Design review of a nanobody against a cyanobacterial response regulator

The target was a Cyanobacteriota response regulator with a CheY-like receiver domain and a winged-helix DNA-binding domain.

Target sequence, possibly a single domain: MSQILIVEDSKLEADKLKKCLEGQGFSILVVTSGEEAEIRLKTFKPNLIVLDVILPGESGFELCRKLKTEPATQSIPIVIYSTKDKQIDRTWGDMSGADAYLSKTVDEPTLLQTVNRLLG

Starting nanobody, numbered sequentially rather than by an antibody scheme: EVQVVESGGGLVQPGGSLRLSCAASGFTFSDGYRDMAWYRQAPGNQHERVAIIFSNGSTNYPDSVKGRFTISRDNAKNTGYLQMNSLKSEDTAVYYCARGIFSYSSSDMSIYWGQGTQVTVSS

Predicted complex (target, then binder):
Amino acid sequence: MSQILIVEDSKLEADKLKKCLEGQGFSILVVTSGEEAEIRLKTFKPNLIVLDVILPGESGFELCRKLKTEPATQSIPIVIYSTKDKQIDRTWGDMSGADAYLSKTVDEPTLLQTVNRLLG
Amino acid sequence: EVQVVESGGGLVQPGGSLRLSCAASGFTFSDGYRDMAWYRQAPGNQHERVAIIFSNGSTNYPDSVKGRFTISRDNAKNTGYLQMNSLKSEDTAVYYCARGIFSYSSSDMSIYWGQGTQVTVSS
Repeated sequence: MSQILIVEDSKLEADKLKKCLEGQGFSILVVTSGEEAEIRLKTFKPNLIVLDVILPGESGFELCRKLKTEPATQSIPIVIYSTKDKQIDRTWGDMSGADAYLSKTVDEPTLLQTVNRLLG
Repeated sequence: EVQVVESGGGLVQPGGSLRLSCAASGFTFSDGYRDMAWYRQAPGNQHERVAIIFSNGSTNYPDSVKGRFTISRDNAKNTGYLQMNSLKSEDTAVYYCARGIFSYSSSDMSIYWGQGTQVTVSS
């Protein structure tokens, strides 16, 4: 059973995303900040991370970069899932090491296709 | 003025090697970090990141080039490199260097691109 970590500070957005992914049989853990994510990742090794860049404290871009520069977490696929969807934001996500960048405006099939491809 | 200039492209036979260089000038290192990536674009395709090196020396590669391409840098010369071995026809593309600069004081990331260098792998 594939395990997914969601990093999202909005309860509404987190619940919506959790419901979608649990409907596919994934095991979900939600954290609300980059700092909480770093703590959990010391003892929890998800198969994939879904990450909003708008977070309290450090941004999701900064978190993504940190995870991709550390050997323990470097191999975990990261999907940025955010309302920040301008070209400059997408380029920042890619330069931070993200494996995919999705606007929150994409439909559920697109989100699920991306997640399944990266878990694949 | 920040400038990024790629060089080292050319025509090579399948199985051959090339080393690309990415020279940069015109920016200051007093604050933040700098990362470097190589992208490529073949006709009709989107840009694909083929290598990235972070300021702490960590690297990442997609499966399509892993084991064949090696990114490196020489900070003293402000120059980065992409060593490309075991080249295939599928590697034919224009290769672009991207320099990402993050400033702690402004919390902004700036990205500077070169104009590209052509790599052609053909028998």

All structures and outcomes here come from computation, not from measurements of binding.

The first mutant of the nanobody was D31S/M109F. D31 in CDR1 had no stable contact with the target, while M109 in CDR3 lay against target W92 and M95. Computed binding went up, and this design became the incumbent. F109 kept both partners and binder F102 gained contact with target W92, although binder F54 lost target K68. An aromatic ring probably suited the tryptophan and methionine surface, but this comparison could not separate the two substitutions.

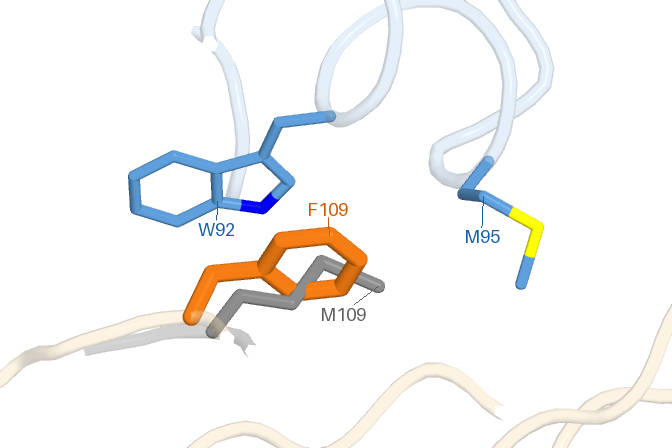
M109F is shown with the old side chain in gray, the new one in orange, and target W92 and M95 in blue. The close-ups each come from a single predicted structure, whose polar contacts are dashed; the text counts only contacts that most of the models share.

N56Y/T59L/A98W came next. In CDR2, N56 had touched target T69 and hydrogen-bonded to its backbone, and T59 had grazed target Q74; binder A98 in CDR3 had just reached target M95. The mutant ranked far lower and could not be placed reliably on the target. Three larger side chains may have crowded the interface, though none could be blamed individually.

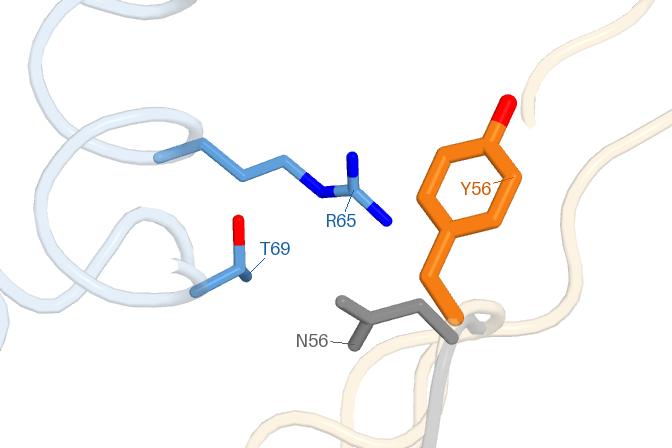
N56Y is overlaid on the earlier design's pose, beside target R65 and T69.

N60Y changed a CDR2 residue that had no consistent target partner. It ranked higher and was carried forward. Y60 hydrogen-bonded to target K68 and D99 and rested against K68 and Q74. Binder F54 regained target K68, and new hydrogen bonds joined binder R49 to the backbone of target A98 and the backbone of binder T59 to target Q74. The longer side chain apparently reached a polar patch that asparagine could not.

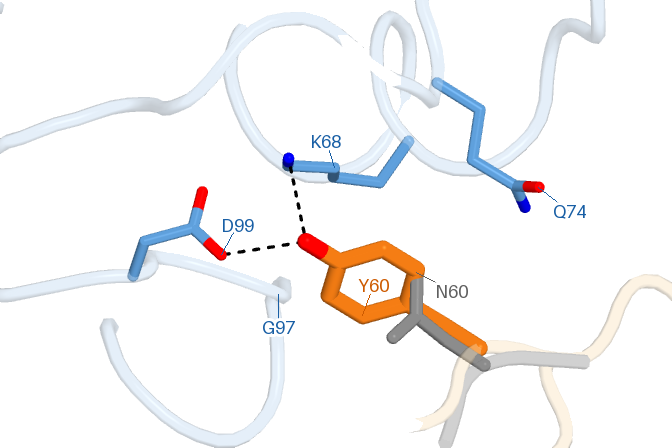
N60Y is shown with target K68, Q74, G97 and D99.

D35Y replaced the CDR1 aspartate that formed a salt bridge with target R65. Computed binding fell steeply, and no dependable pose emerged. Tyrosine removed the charge that complemented the arginine and added bulk, either of which could have been responsible.

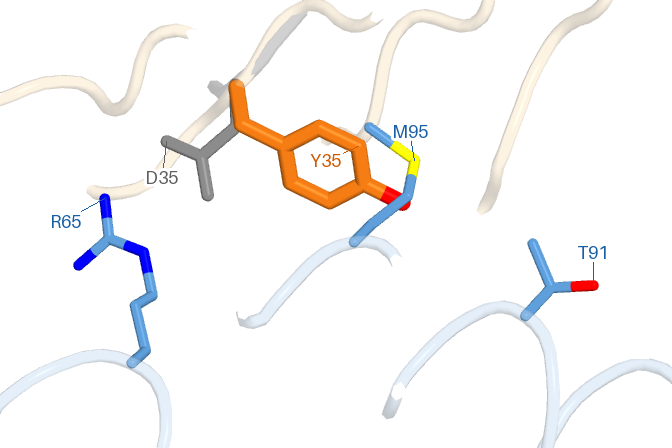
D35Y is laid onto the earlier pose, with target R65, T91 and M95.

T59S removed a methyl group from the CDR2 residue whose backbone hydrogen-bonded to target Q74. This mutant ranked far below the incumbent, with its placement uncertain. The contacts did not explain the loss, since serine can make the same backbone bond.

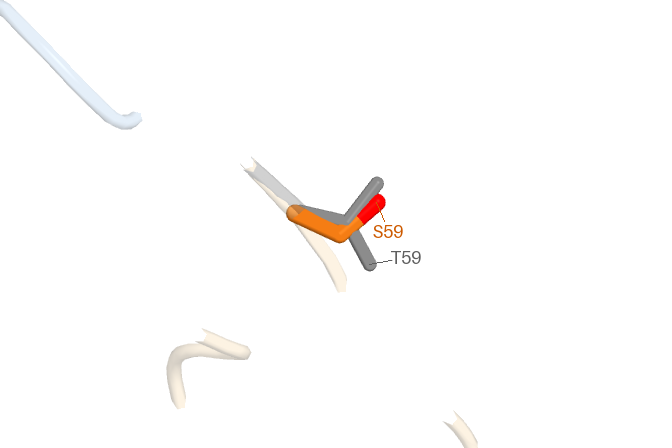
T59S is overlaid on the earlier pose, with no target residue near enough to draw.

I111Q altered a CDR3 side chain that sat against target T91 and M95. The result was a large drop in computed binding and no trustworthy model of the complex. A polar amide was probably a poor match for the methyl group and methionine side chain on this helical surface.

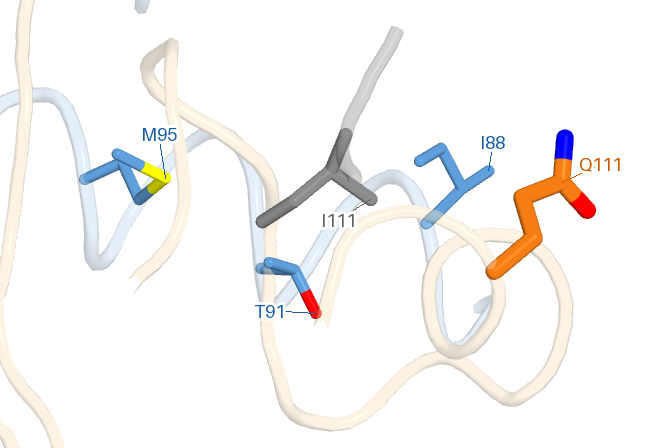
I111Q is placed on the earlier pose, near target I88, T91 and M95.

F102N exchanged the CDR3 ring touching target W92 for a short amide. It ranked much lower, and the prediction settled on no clear binding mode. Asparagine likely offered too little surface to cover the tryptophan as phenylalanine had.

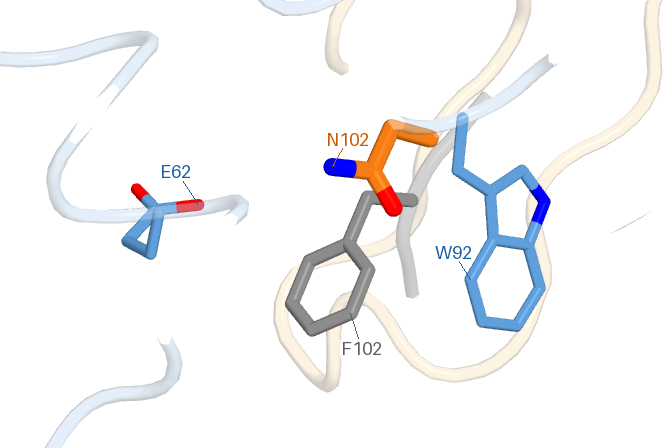
F102N is shown beside target E62 and W92.

F109M restored the original CDR3 methionine where phenylalanine contacted target W92 and M95. Computed binding went down, so F109 stayed. M109 retained target W92 but no longer engaged M95. This single substitution showed that phenylalanine was preferred in its own right, plausibly because its broad, rigid ring spanned the two residues more steadily.

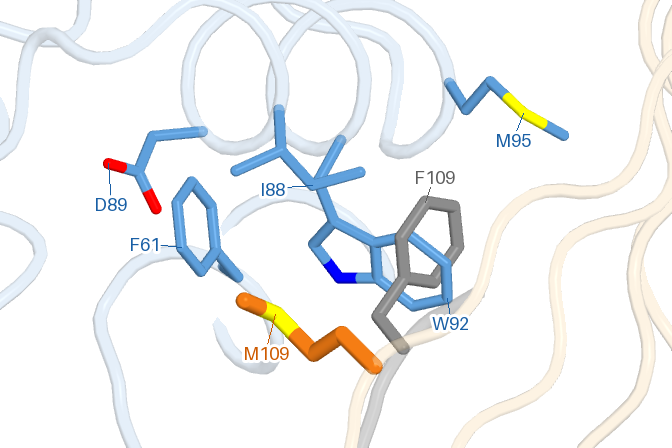
F109M appears among target F61, I88, D89, W92 and M95.

F54N/F102N/I111Q put amides at three binder positions. F54 in CDR2 had lain across target R65, K68, T69 and S96, F102 against target W92, and I111 against target T91 and M95. The combination ranked far lower and gave no reliable pose. Lost nonpolar contact was the likely cause, but F102N and I111Q had each been very costly alone, so the effect of F54N remained unknown.

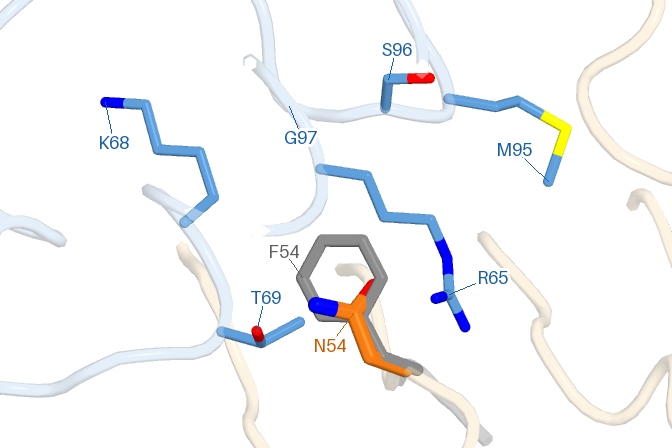
F54N is overlaid on the earlier pose, with target R65, K68, T69, M95, S96 and G97.

In I52L/S107D, the CDR2 isoleucine had touched target M95, and the CDR3 serine had lacked a lasting contact. Computed binding rose, making this the new incumbent. L52 still met target M95, and D107 found no steady partner. Binder Y33 gained target W92, while binder N56 and Y60 formed hydrogen bonds to the backbones of target T69 and K68, respectively. Binder S58 lost its hold on target T69, and binder R49 its bond to target A98. Leucine's different branching may have let CDR2 resettle, although a charge effect from D107 was also possible.

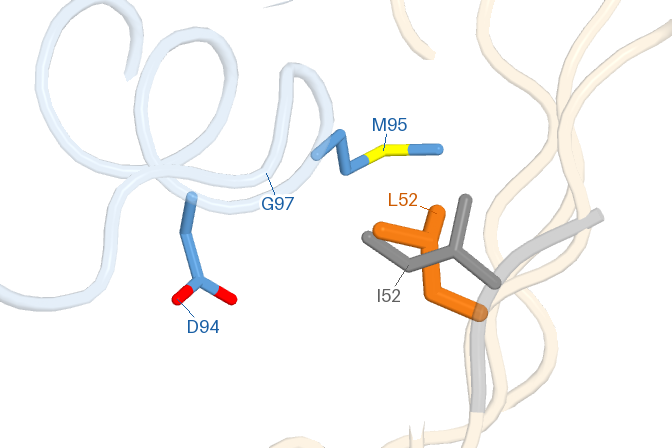
I52L is shown with target D94, M95 and G97.

D35Y/S58F/F102D involved all three CDRs. D35 had paired with target R65, S58 had brushed target T69 and Q74, and F102 had contacted target E62 and W92. Computed binding dropped sharply, leaving no credible pose. D35Y had done similar harm alone, and an aspartate near target E62 may have added repulsion.

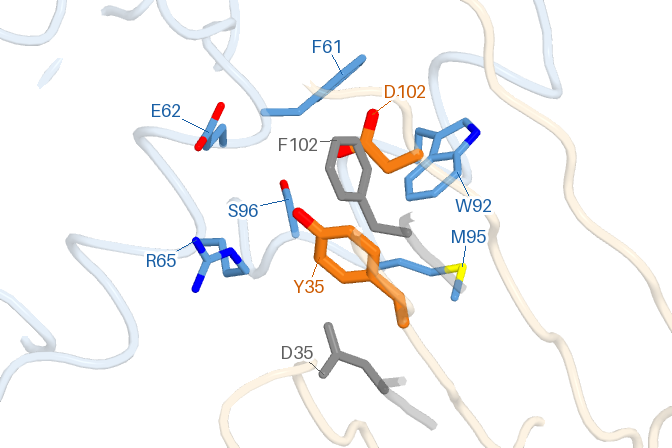
D35Y and F102D are shown with target F61, E62, R65, W92, M95 and S96.

S58L changed only that CDR2 serine, with its marginal contact to target T69 and Q74. It ranked lower than the incumbent. Leucine settled against target T69, but binder Y33, R49 and F109 lost close packing with target W92, D94 and I88, respectively. Accommodating a larger residue here seemed to disturb the fit elsewhere.

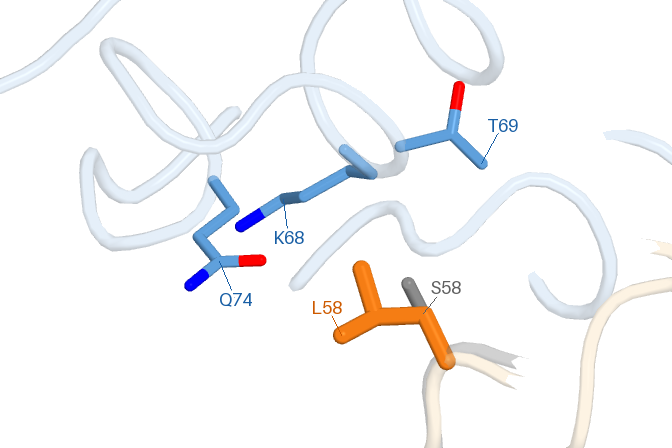
S58L is shown next to target K68, T69 and Q74.

Y33I/F54L/Y60N replaced three of the binder's aromatic residues. Y33 in CDR1 had touched target R65 and W92, F54 had covered target R65, K68, T69 and S96, and Y60 had leaned on target K68 and bonded to its backbone. The mutant ranked far lower, with no convincing placement. Smaller side chains probably left gaps, though their separate effects were unresolved.

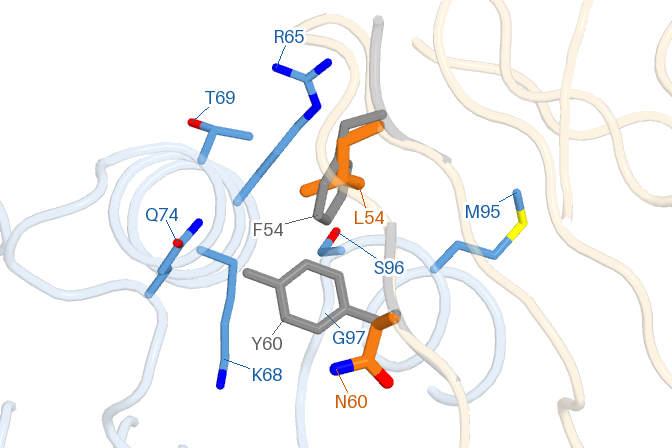
F54L and Y60N are laid onto the earlier pose, with target R65, K68, T69, Q74, M95, S96 and G97.

F54L was then made alone, at the ring contacting target R65, K68, T69 and S96. Computed binding went down by a wide margin, and the pose was again uncertain. Hydrophobicity alone appeared insufficient here. A flat ring probably fitted against the long arginine and lysine side chains in a way that branched leucine could not.

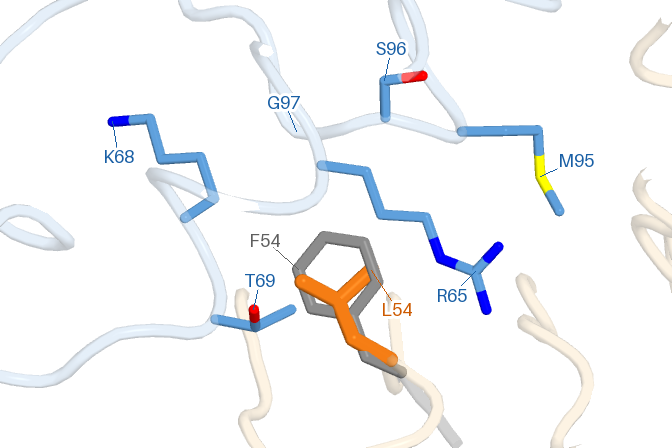
F54L is shown amid target R65, K68, T69, M95, S96 and G97.

Y60F/F102Q removed the hydroxyl from the tyrosine bonded to the backbone of target K68 and replaced the ring lying against target E62 and W92. The pair ranked lower. F60 still touched target K68 but made no hydrogen bond, and Q102 kept only target W92. Binder Y33 also lost target W92, and binder S55 its hydrogen bond to target R65. Either substitution could have caused the decline. Glutamine's extra length may explain why it held on to the tryptophan when the earlier asparagine mutant had no clear pose.

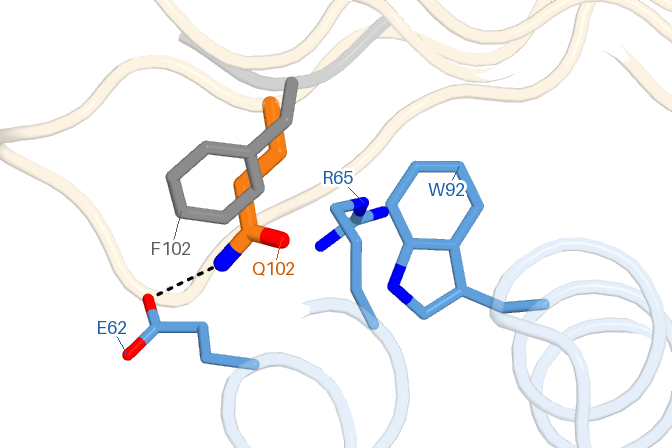
F102Q is shown with target E62, R65 and W92.

Y60H/D108H/I111V combined one CDR2 and two CDR3 substitutions. Y60 had contacted target K68 and bonded to its backbone, D108 had no regular partner, and I111 had nestled among target I88, T91, W92 and M95. Computed binding went up, and all three were kept. H60 preserved both interactions with target K68 and added Q74, H108 made no steady contact, and V111 retained only target T91. Binder F109 regained target M95, while binder Y33, F102 and W113 lost target W92, E62 and T91, respectively. Histidine may have supplied a more compact hydrogen-bonding ring, and valine may have made room for F109 while remaining nonpolar, but no substitution was isolated.

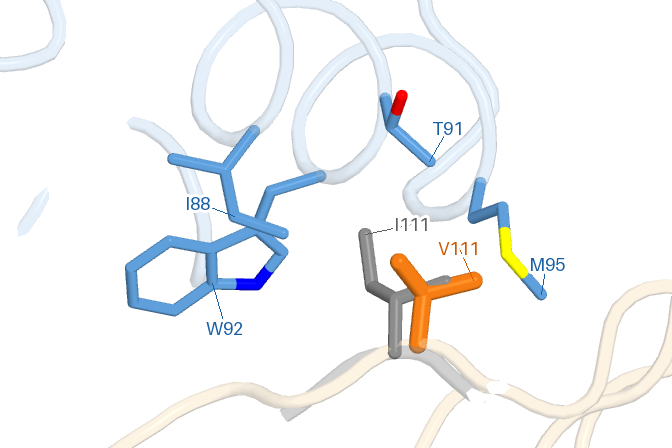
I111V is shown beside target I88, T91, W92 and M95.

That mutant was the best design overall. It carried D31S/I52L/N60H/S107D/D108H/M109F/I111V, ranked far higher than the starting nanobody, and had a confidently predicted interface.

Final sequence: EVQVVESGGGLVQPGGSLRLSCAASGFTFSSGYRDMAWYRQAPGNQHERVALIFSNGSTHYPDSVKGRFTISRDNAKNTGYLQMNSLKSEDTAVYYCARGIFSYSSDHFSVYWGQGTQVTVSS

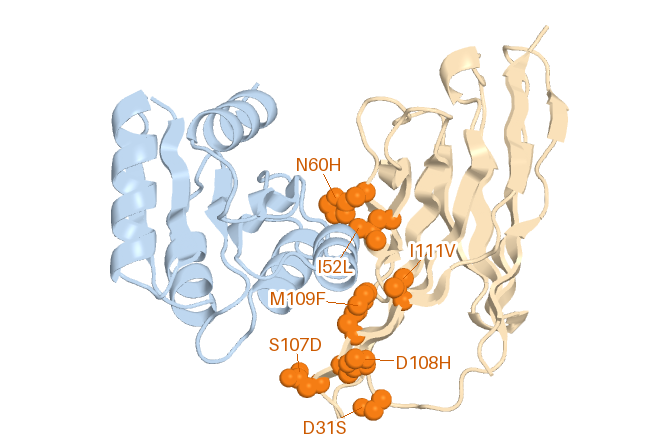
The whole final complex is shown with the target in pale blue, the binder in pale orange, and side chains that differ from the start as orange spheres.

The predictions favored nonpolar cover over the target's helical patch of I88, T91, W92 and M95. On the binder, that meant phenylalanines at 102 and 109, both supported by single substitutions, and aliphatic residues at 52 and 111. Around target R65, K68 and T69, they favored aspartate at binder position 35, phenylalanine at 54, and a ring capable of hydrogen bonding, tyrosine or histidine, at 60. Framework Y39 and R49 of the binder held target D94 through hydrogen bonds and a salt bridge in both the starting and final models, but were never varied. Binder S31, D107 and H108 made no steady contacts and had no demonstrated benefit of their own.

The predictions disfavored tyrosine in place of the binder's charged D35, leucine at 54, and polar side chains at 102 or 111. They also argued against adding bulk at 58, enlarging 56, 59 and 98 together, or trimming T59 to serine, whose cost in computed binding was much larger than its contacts suggested.